# Designing an antibody against a pyridoxamine 5'-phosphate oxidase-like protein

The target, a pyridoxamine 5'-phosphate oxidase-like protein from Actinomycetospora: MLSPTTWTEIAPDDCEDLLRSCAHGRFLYTDRALPAIQPTRFQLEGSRLLFLAPPRLKIAQGHVFSFHVEADDAVWTVTAHGPVALQRPGPPQPRGRAGCRDTESFAVDPNEPLVLEIKLIVGHRIQRQAGSA

The starting antibody Fv, with each chain numbered sequentially: VH: QVKLVESGGGVVQPGRSLRLSCEASGFMFKYAFLHWVRQAPGKGLEWVAVIKGPGGNTYYADSVKGRFTISRDNSKNTVFMQMDSLRAEDTAVYYCHRRSRLLDRTKSYWGQGTLVTVSS VL: DIQMTQSPSTLSASVGDRVTITCRASQFIGDDLAWYQQKPGKAPKLLIYKASNLKSGVPSRFSGSGSETHFTLTISSLQPDDVATYYCQETLSDFLTFGQGTKVEIK

Here is the predicted structure of the unmutated complex.
């Protein structure tokens, strides 16, 4: 039987410090209709996460993505959420699909520089309880 | 209730050393980036140094490189600044400072400051 | 290194006047800029974060604007309680560079 786990919320200011203490994390996205996770290096600039695009990424205006970091010993986790865009300027373009409009998703080449604008950050401490309730 | 309390200021002669402390509470200290910021009498705020979370990487303003050392003891929730080869221009109130810069509810935390006077 | 330049260094105005302080960054900082108010003998107090967001409890006569490299703090109607020195601070880097300050006085 697994021991009970307590998850305590981490204050947003502490979540920022934890995120800034890491150089690697996990980008969460959708690959062919399935949840996908891309481990990647990142940089934090102000409220923006900078990293390189995974294979088979599609982006749509306003679509929220997630970026996850955790302690090496798994005693805390932090997840940042927000819209993702290419760093390079340019309007969205249809790519080989009939009927696509400027509000539709578009494909991103692997290794394109991306920006995730952090709109929400959540974190938890993870403790095994010293006994069962 | 984030709290930062500086101590260790005083009057010293040029060329001497002084060690400042900043005791902290109310947050996950081990991971926090903590700064020293100073203000000379009648002058503006000047960033001096930062120590990053848990690897403890440190960075310094050019004006203090090679003379000042920032450090931390995570078991005591304390940041230190060892100030060697002090000069008259180091005379200032020294603040311990923590700043969050994400999200709409950004917070800025300052201690009360500790005065360092370098004079003959 | 990011350099922050404020102008003017000193500003005298009458009660009720509109006061404008500018801050320029030596490189793009987006909207990662804060404004502080400091009264003598006190630690600085945060007024504005992310260039334009008013901190809770700060009077609505304070406002911030600008982005990229040019930023403005405005007091729409100066009050005696607003006599202080004002600083901008870039919040993009881990180094947190300050402007040199603007002292605001009542005529």
């Amino acid at each position: 039987m697994l021991s009970p786990t307590t998850w305590t919320e981490i204050a947003p200011d502490d979540c920022e410090d934890l995120l800034r203490s890491c150089a690697h994390g996990r980008f969460l996205y959708t690959d062919r209709a399935l949840p996908a996770i891309q481990p990647t290096r990142f940089q934090l600039e102000g409220s923006r996460l900078l990293f390189l695009a995974p294979p088979r990424l599609k982006i749509a205006q306003g679509h929220v993505f997630s970026f996850h970091v955790e302690a090496d010993d798994a005693v805390w986790t932090v997840t940042a959420h927000g819209p993702v865009a290419l760093q390079r300027p340019g309007p969205p373009q249809p790519r080989g699909r009939a009927g696509c409009r400027d509000t539709e998703s578009f494909a991103v080449d692997p290794n394109e520089p991306l920006v995730l604008e952090i709109k929400l950050i959540v974190g938890h401490r993870i403790q095994r309880q010293a006994g069962s309730a | 209730q984030v709290k930062l309390v500086e101590s260790g200021g005083g009057v010293v002669q040029p060329g001497r050393s002084l060690r400042l402390s900043c005791e902290a509470s109310g947050f996950m200290f081990k991971y926090a980036f903590l700064h020293w910021v100073r203000q000379a009498p009648g002058k503006g705020l000047e960033w001096v140094a930062v120590i990053k979370g848990p690897g403890g990487n440190t960075y310094y303003a050019d004006s203090v490189k090679g003379r000042f050392t920032i450090s931390r003891d995570n078991s005591k929730n304390t940041v230190f600044m060892q100030m060697d080869s002090l000069r008259a221009e180091d005379t200032a109130v020294y603040y311990c400072h923590r700043r969050s810069r994400l999200l709409d509810r950004t917070k800025s935390y300052w201690g009360q400051g500790t005065l360092v006077t370098v004079s003959s | 290194d990011i350099q922050m330049t404020q102008s003017p260094s000193t500003l005298s105005a009458s009660v009720g006047d509109r006061v404008t302080i500018t801050c320029r960054a030596s490189q793009f900082i987006g909207d990662d800029l804060a404004w502080y108010q400091q009264k003598p003998g006190k630690a600085p107090k945060l007024l504005i974060y992310k260039a334009s967001n008013l901190k809770s409890g700060v009077p609505s006569r304070f406002s911030g604007s600008g982005s990229e490299t040019h930023f403005t703090l405005t007091i729409s109607s100066l009050q005696p309680d607003d006599v202080a020195t004002y600083y901008c601070q870039e919040t993009l880097s881990d180094f947190l560079t300050f402007g040199q300050g603007t002292k605001v006085e009542i005529k």

All structures and binding outcomes here are computed predictions, with no affinity measurements behind them.

## The heavy-chain loops and the light-chain edge

The first step was H:A32R/H:L102Y (H: and L: mark the binder's heavy and light chains; target residues have no prefix). H:Ala32 grazed Asp17, while H:Leu102 packed against Glu16, Ser47 and Ile118. Upon mutation, the complex was predicted to form far less readily. No reliable pose emerged. Either larger side chain might have crowded the interface, and the starting design remained the incumbent.

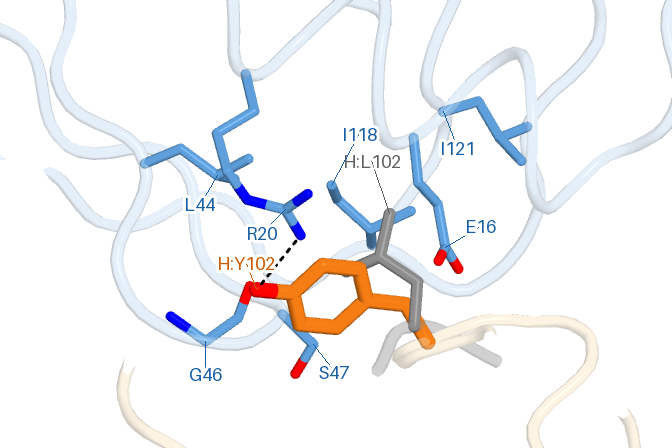
H:L102Y near Glu16, Ser47 and Ile118, with the old side chain gray, the new one orange and target residues blue. Throughout, dashed lines are the polar contacts of just the one model drawn; the description keeps to bonds found in a majority of the models.

L:G30Y replaced a glycine that made no lasting target contact. The prediction suggested a more potent binder, which became the incumbent. L:Tyr30 packed against Arg48, probably helping because an aromatic ring offers arginine a broad surface to lie on.

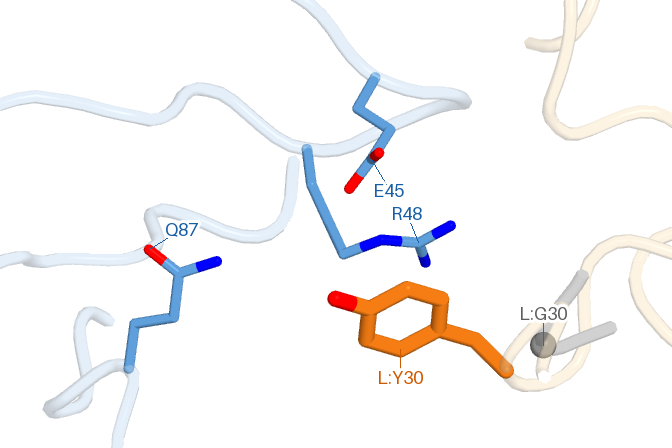
L:G30Y beside Glu45, Arg48 and Gln87.

H:A32Y returned to the alanine that brushed Asp17. Benchmarked against the incumbent, this variant ranked far lower for predicted binding and was dropped. Again there was no trustworthy pose. With both arginine and tyrosine, the simplest inference was that this position had little room.

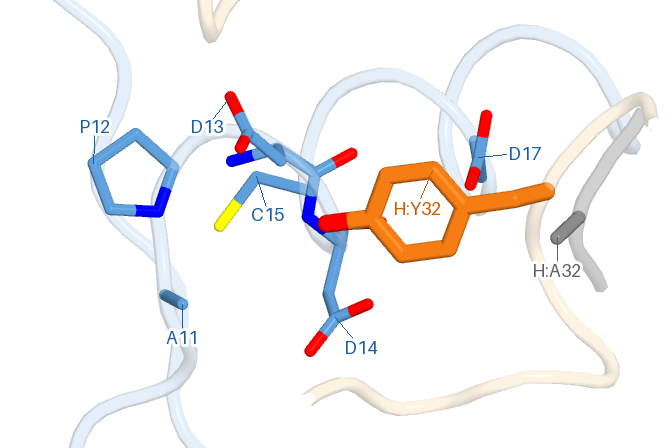
H:A32Y, laid onto the earlier design's pose, near Asp13, Asp14 and Asp17.

## Around the acidic helix

Next came H:L102I/H:R105S. H:Leu102 now packed against Glu16, Ile118 and Ile121, with a backbone hydrogen bond to Glu16; H:Arg105 had no steady partner. According to the structural model, the pair increased binding, and both mutations were kept. Isoleucine preserved the hydrogen bond and traded Ile121 for Ser47, while serine just reached Asp13. Shedding a long, unengaged arginine may have helped, though neither mutation was tested alone.

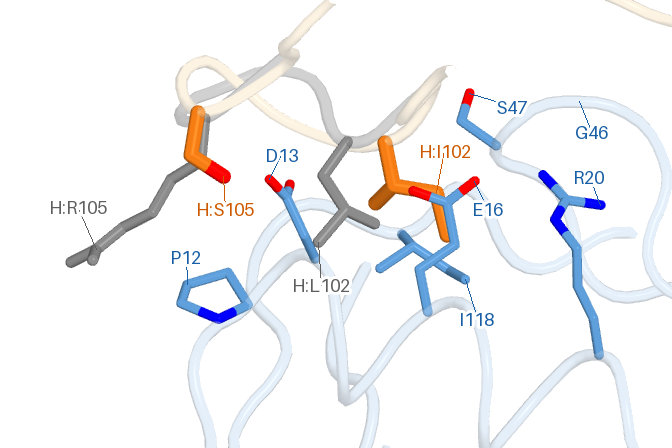
H:L102I/H:R105S with Asp13, Glu16, Ser47 and Ile118.

H:Y31N/H:R98Q/H:L103I altered well-connected residues. H:Tyr31 packed on Asp17, Leu18 and Trp76, also hydrogen-bonding to the tryptophan. H:Arg98 formed salt bridges with Asp14 and Asp17 and bonded to the Asp13 backbone. H:Leu103 lay along Ile118 through Ile121.

The modelled complex formed far less readily, so the incumbent stayed. Asparagine lost Trp76, glutamine only skimmed Asp17, isoleucine lost Lys119, and H:Tyr109 gave up its hydrogen bond to Asp13. Removing a positive charge from this acidic patch was a plausible cause, but the mutations could not be judged separately.

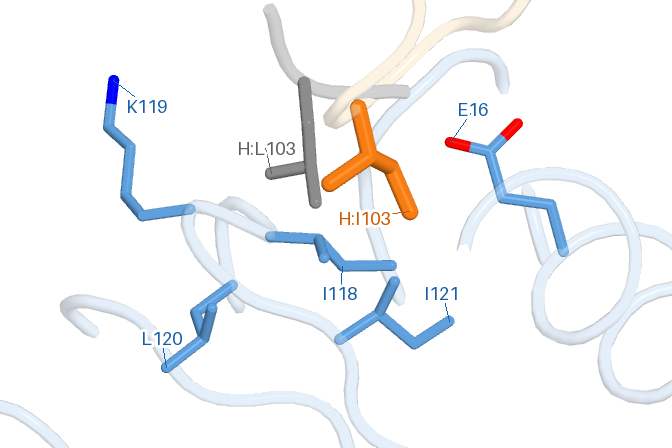
H:L103I beside Ile118, Lys119, Leu120 and Ile121.

## The rim of the interface

H:S105H/L:F28Y changed residues with only glancing contacts, to Asp13 and Pro89 respectively. The variant was predicted to be about as potent as the incumbent and was not adopted. Neither new side chain engaged the target steadily. Gains elsewhere, including an H:Lys107 salt bridge to Asp13, may have offset losses such as the one between H:Arg101 and Glu16.

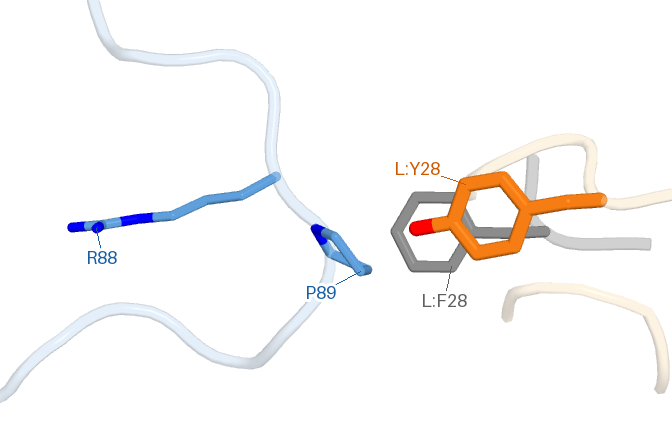
L:F28Y near Arg88 and Pro89.

L:F28T/L:Y30P replaced the phenylalanine skimming Pro89 and the tyrosine resting on Arg48. For predicted binding, it ranked roughly level with the incumbent, which was retained. Threonine made no steady contact, but proline still packed on Arg48, suggesting that covering the arginine did not require an aromatic ring.

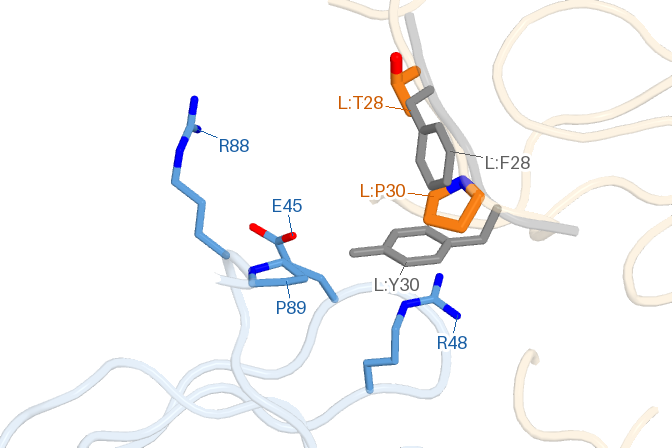
L:F28T/L:Y30P with Glu45, Arg48, Arg88 and Pro89.

In H:Y31L/L:D94E, the outgoing tyrosine touched Asp17, Leu18 and Trp76, and the outgoing aspartate paired with Arg20. In the model, the mutations decreased binding, and they were discarded. Glutamate maintained the salt bridge, whereas leucine kept only Leu18. As with asparagine, losing the packing and hydrogen bond to Trp76 was a likely cost, though not an isolated one.

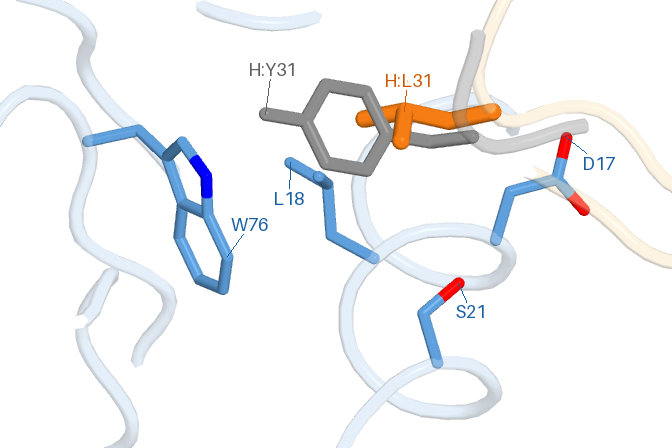
H:Y31L beside Asp17, Leu18, Ser21 and Trp76.

L:D32N neutralized an aspartate that formed a salt bridge with Arg48. The complex was computed to form less readily, and the aspartate stayed. Asparagine instead hydrogen-bonded to the Ser47 backbone, while H:Ser100 and H:Arg101 lost hydrogen bonds to Glu16. Because these side chains are so similar in size, the result pointed to the value of the charge.

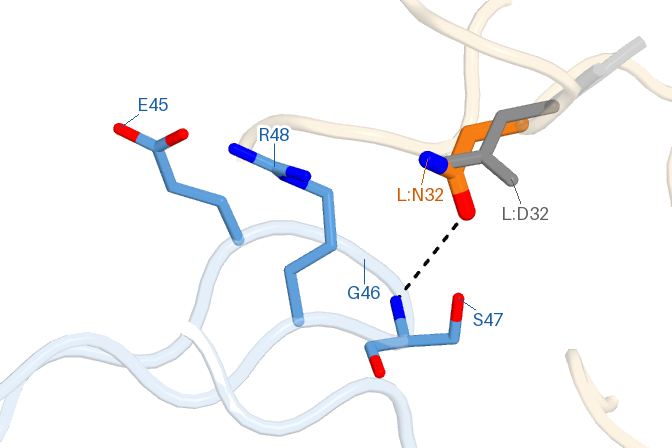
L:D32N near Gly46, Ser47 and Arg48.

## CDR-H3 and its neighbors

H:L103P/H:K107S replaced the leucine lying along Ile118 through Ile121 and a lysine packed against Asp13. The pair was predicted to make the binder more potent and was carried forward. Serine hydrogen-bonded to Asp13, while proline only brushed Ser47 and Ile118, and H:Ser100 lost its bond to Glu16. The new hydrogen bond, or a loop stiffened by proline, may have outweighed the lost contacts.

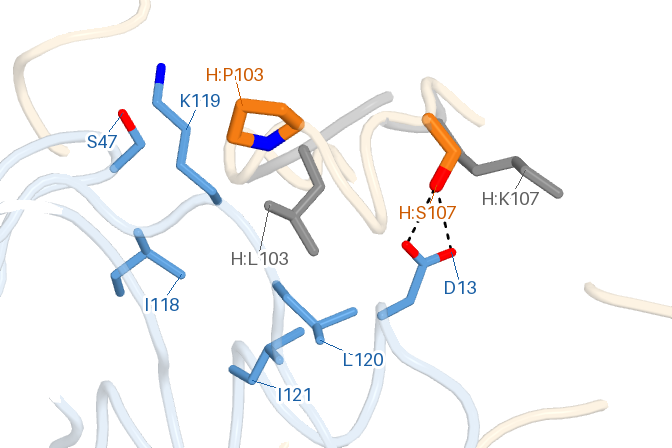
H:L103P/H:K107S with Asp13, Ser47 and Ile118 through Ile121.

L:D94T changed an aspartate that by now scarcely reached Arg20. The variant ranked about equally for predicted binding, leaving the incumbent in place. Threonine had no steady partner, and packing shifted around H:Phe33 and H:Met28. The aspartate's charge apparently contributed little in this design.

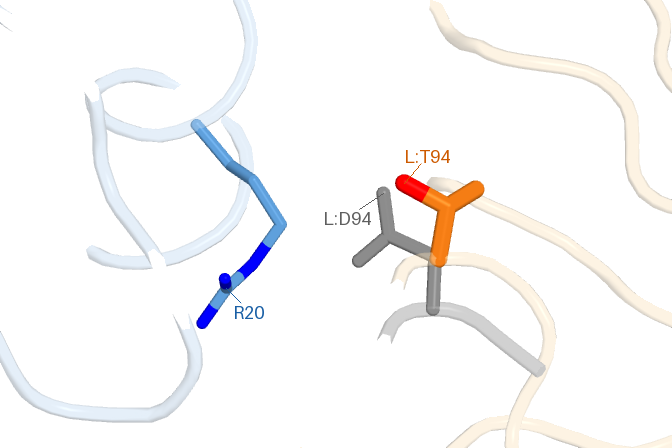
L:D94T near Arg20.

H:S100G/H:I102L/H:T106S followed. H:Ser100 packed on and hydrogen-bonded to Asp13; H:Ile102 touched Glu16, Ser47, Ile118 and Ile121; H:Thr106 had no stable contact. The structural model indicated increased binding, making this the new incumbent.

The restored leucine kept the same partners, glycine grazed Asp13 and Glu16, and H:Ser106 stayed unengaged. H:Arg101 lost its Glu16 salt bridge and packed on Arg20. These contacts did not explain the gain, although glycine might have eased the loop's shape.

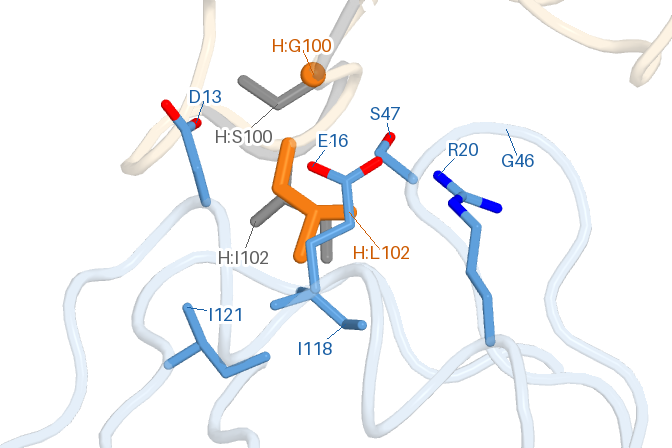
H:S100G/H:I102L among Asp13, Glu16, Ser47, Ile118 and Ile121.

H:S105K/L:Y30D introduced charges. H:Ser105 now packed on Pro12 and Asp13 and hydrogen-bonded to Glu16, while L:Tyr30 still covered Arg48. The modelled complex formed less readily, and neither mutation was kept. Aspartate gained a salt bridge to Arg48, but lysine retained only Pro12, and H:Asp104 lost its hold on Leu120 and the Ile121 backbone. A long side chain at H:105 may have displaced the loop, echoing the earlier gain when arginine was removed.

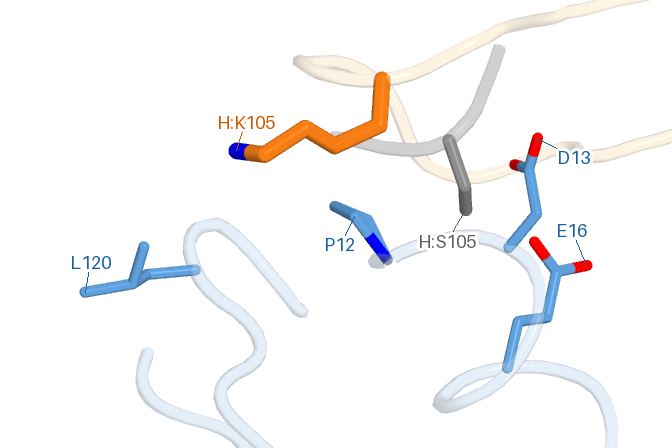
H:S105K near Pro12, Asp13, Glu16 and Leu120.

H:P103F/L:F28T replaced a proline lightly touching Ser47, Ile118 and Lys119, and a phenylalanine with no steady contact. The predicted binder was far less potent and was set aside. H:Phe103 packed along Ile118 through Ile121, but H:Leu102 lost its packing on Glu16, Ile118 and Ile121. Since L:F28T had appeared in a neutral step, the likelier cause was the new ring pushing its neighbor out of place.

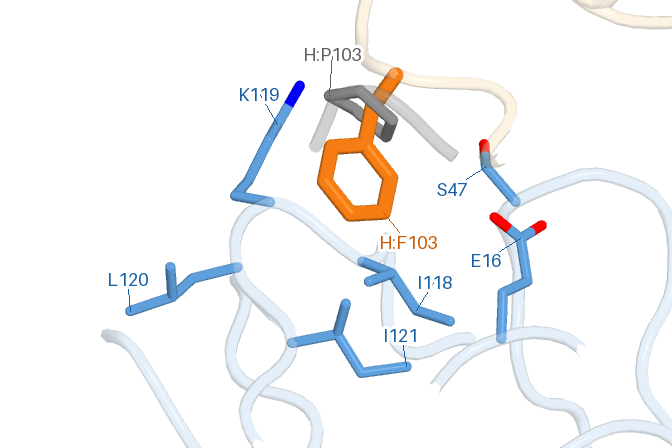
H:P103F beside Glu16, Ser47 and Ile118 through Ile121.

## What this target wants

The best design carried H:S100G/H:L103P/H:R105S/H:T106S/H:K107S/L:G30Y. It ranked far above the start for predicted binding, with a confidently modelled interface.

Its sequence: VH: QVKLVESGGGVVQPGRSLRLSCEASGFMFKYAFLHWVRQAPGKGLEWVAVIKGPGGNTYYADSVKGRFTISRDNSKNTVFMQMDSLRAEDTAVYYCHRRGRLPDSSSSYWGQGTLVTVSS VL: DIQMTQSPSTLSASVGDRVTITCRASQFIYDDLAWYQQKPGKAPKLLIYKASNLKSGVPSRFSGSGSETHFTLTISSLQPDDVATYYCQETLSDFLTFGQGTKVEIK

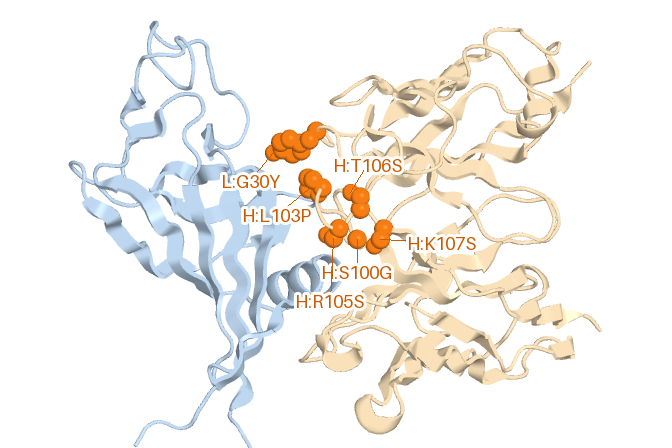
The final complex, target pale blue and binder pale orange, with side chains that differ from the start as orange spheres.

At the acidic helix, the predictions favor a positive H:Arg98 facing Asp14 and Asp17, with hydrogen-bond donors at H:Ser105, H:Ser107 and H:Tyr109 serving Glu16 and Asp13. H:Met28 and H:Tyr31 cover Leu18, and tyrosine remains preferred even though its Trp76 contact was absent from the final model.

Against Ile118 and Ile121, they favor leucine or isoleucine at H:102, followed by a compact proline and by H:Asp104 bonding to the Ile121 backbone. Around Arg48, they favor a negative charge at L:32 and a packing side chain at L:30, with L:Lys50 pairing with nearby Glu117. L:28 and L:94 appear more tolerant.

The predictions argue against bulk at H:32 and against neutralizing L:Asp32. Less certainly, since these mutations came with others, they disfavor removing H:Arg98, an aromatic at H:103 and long basic residues at H:105.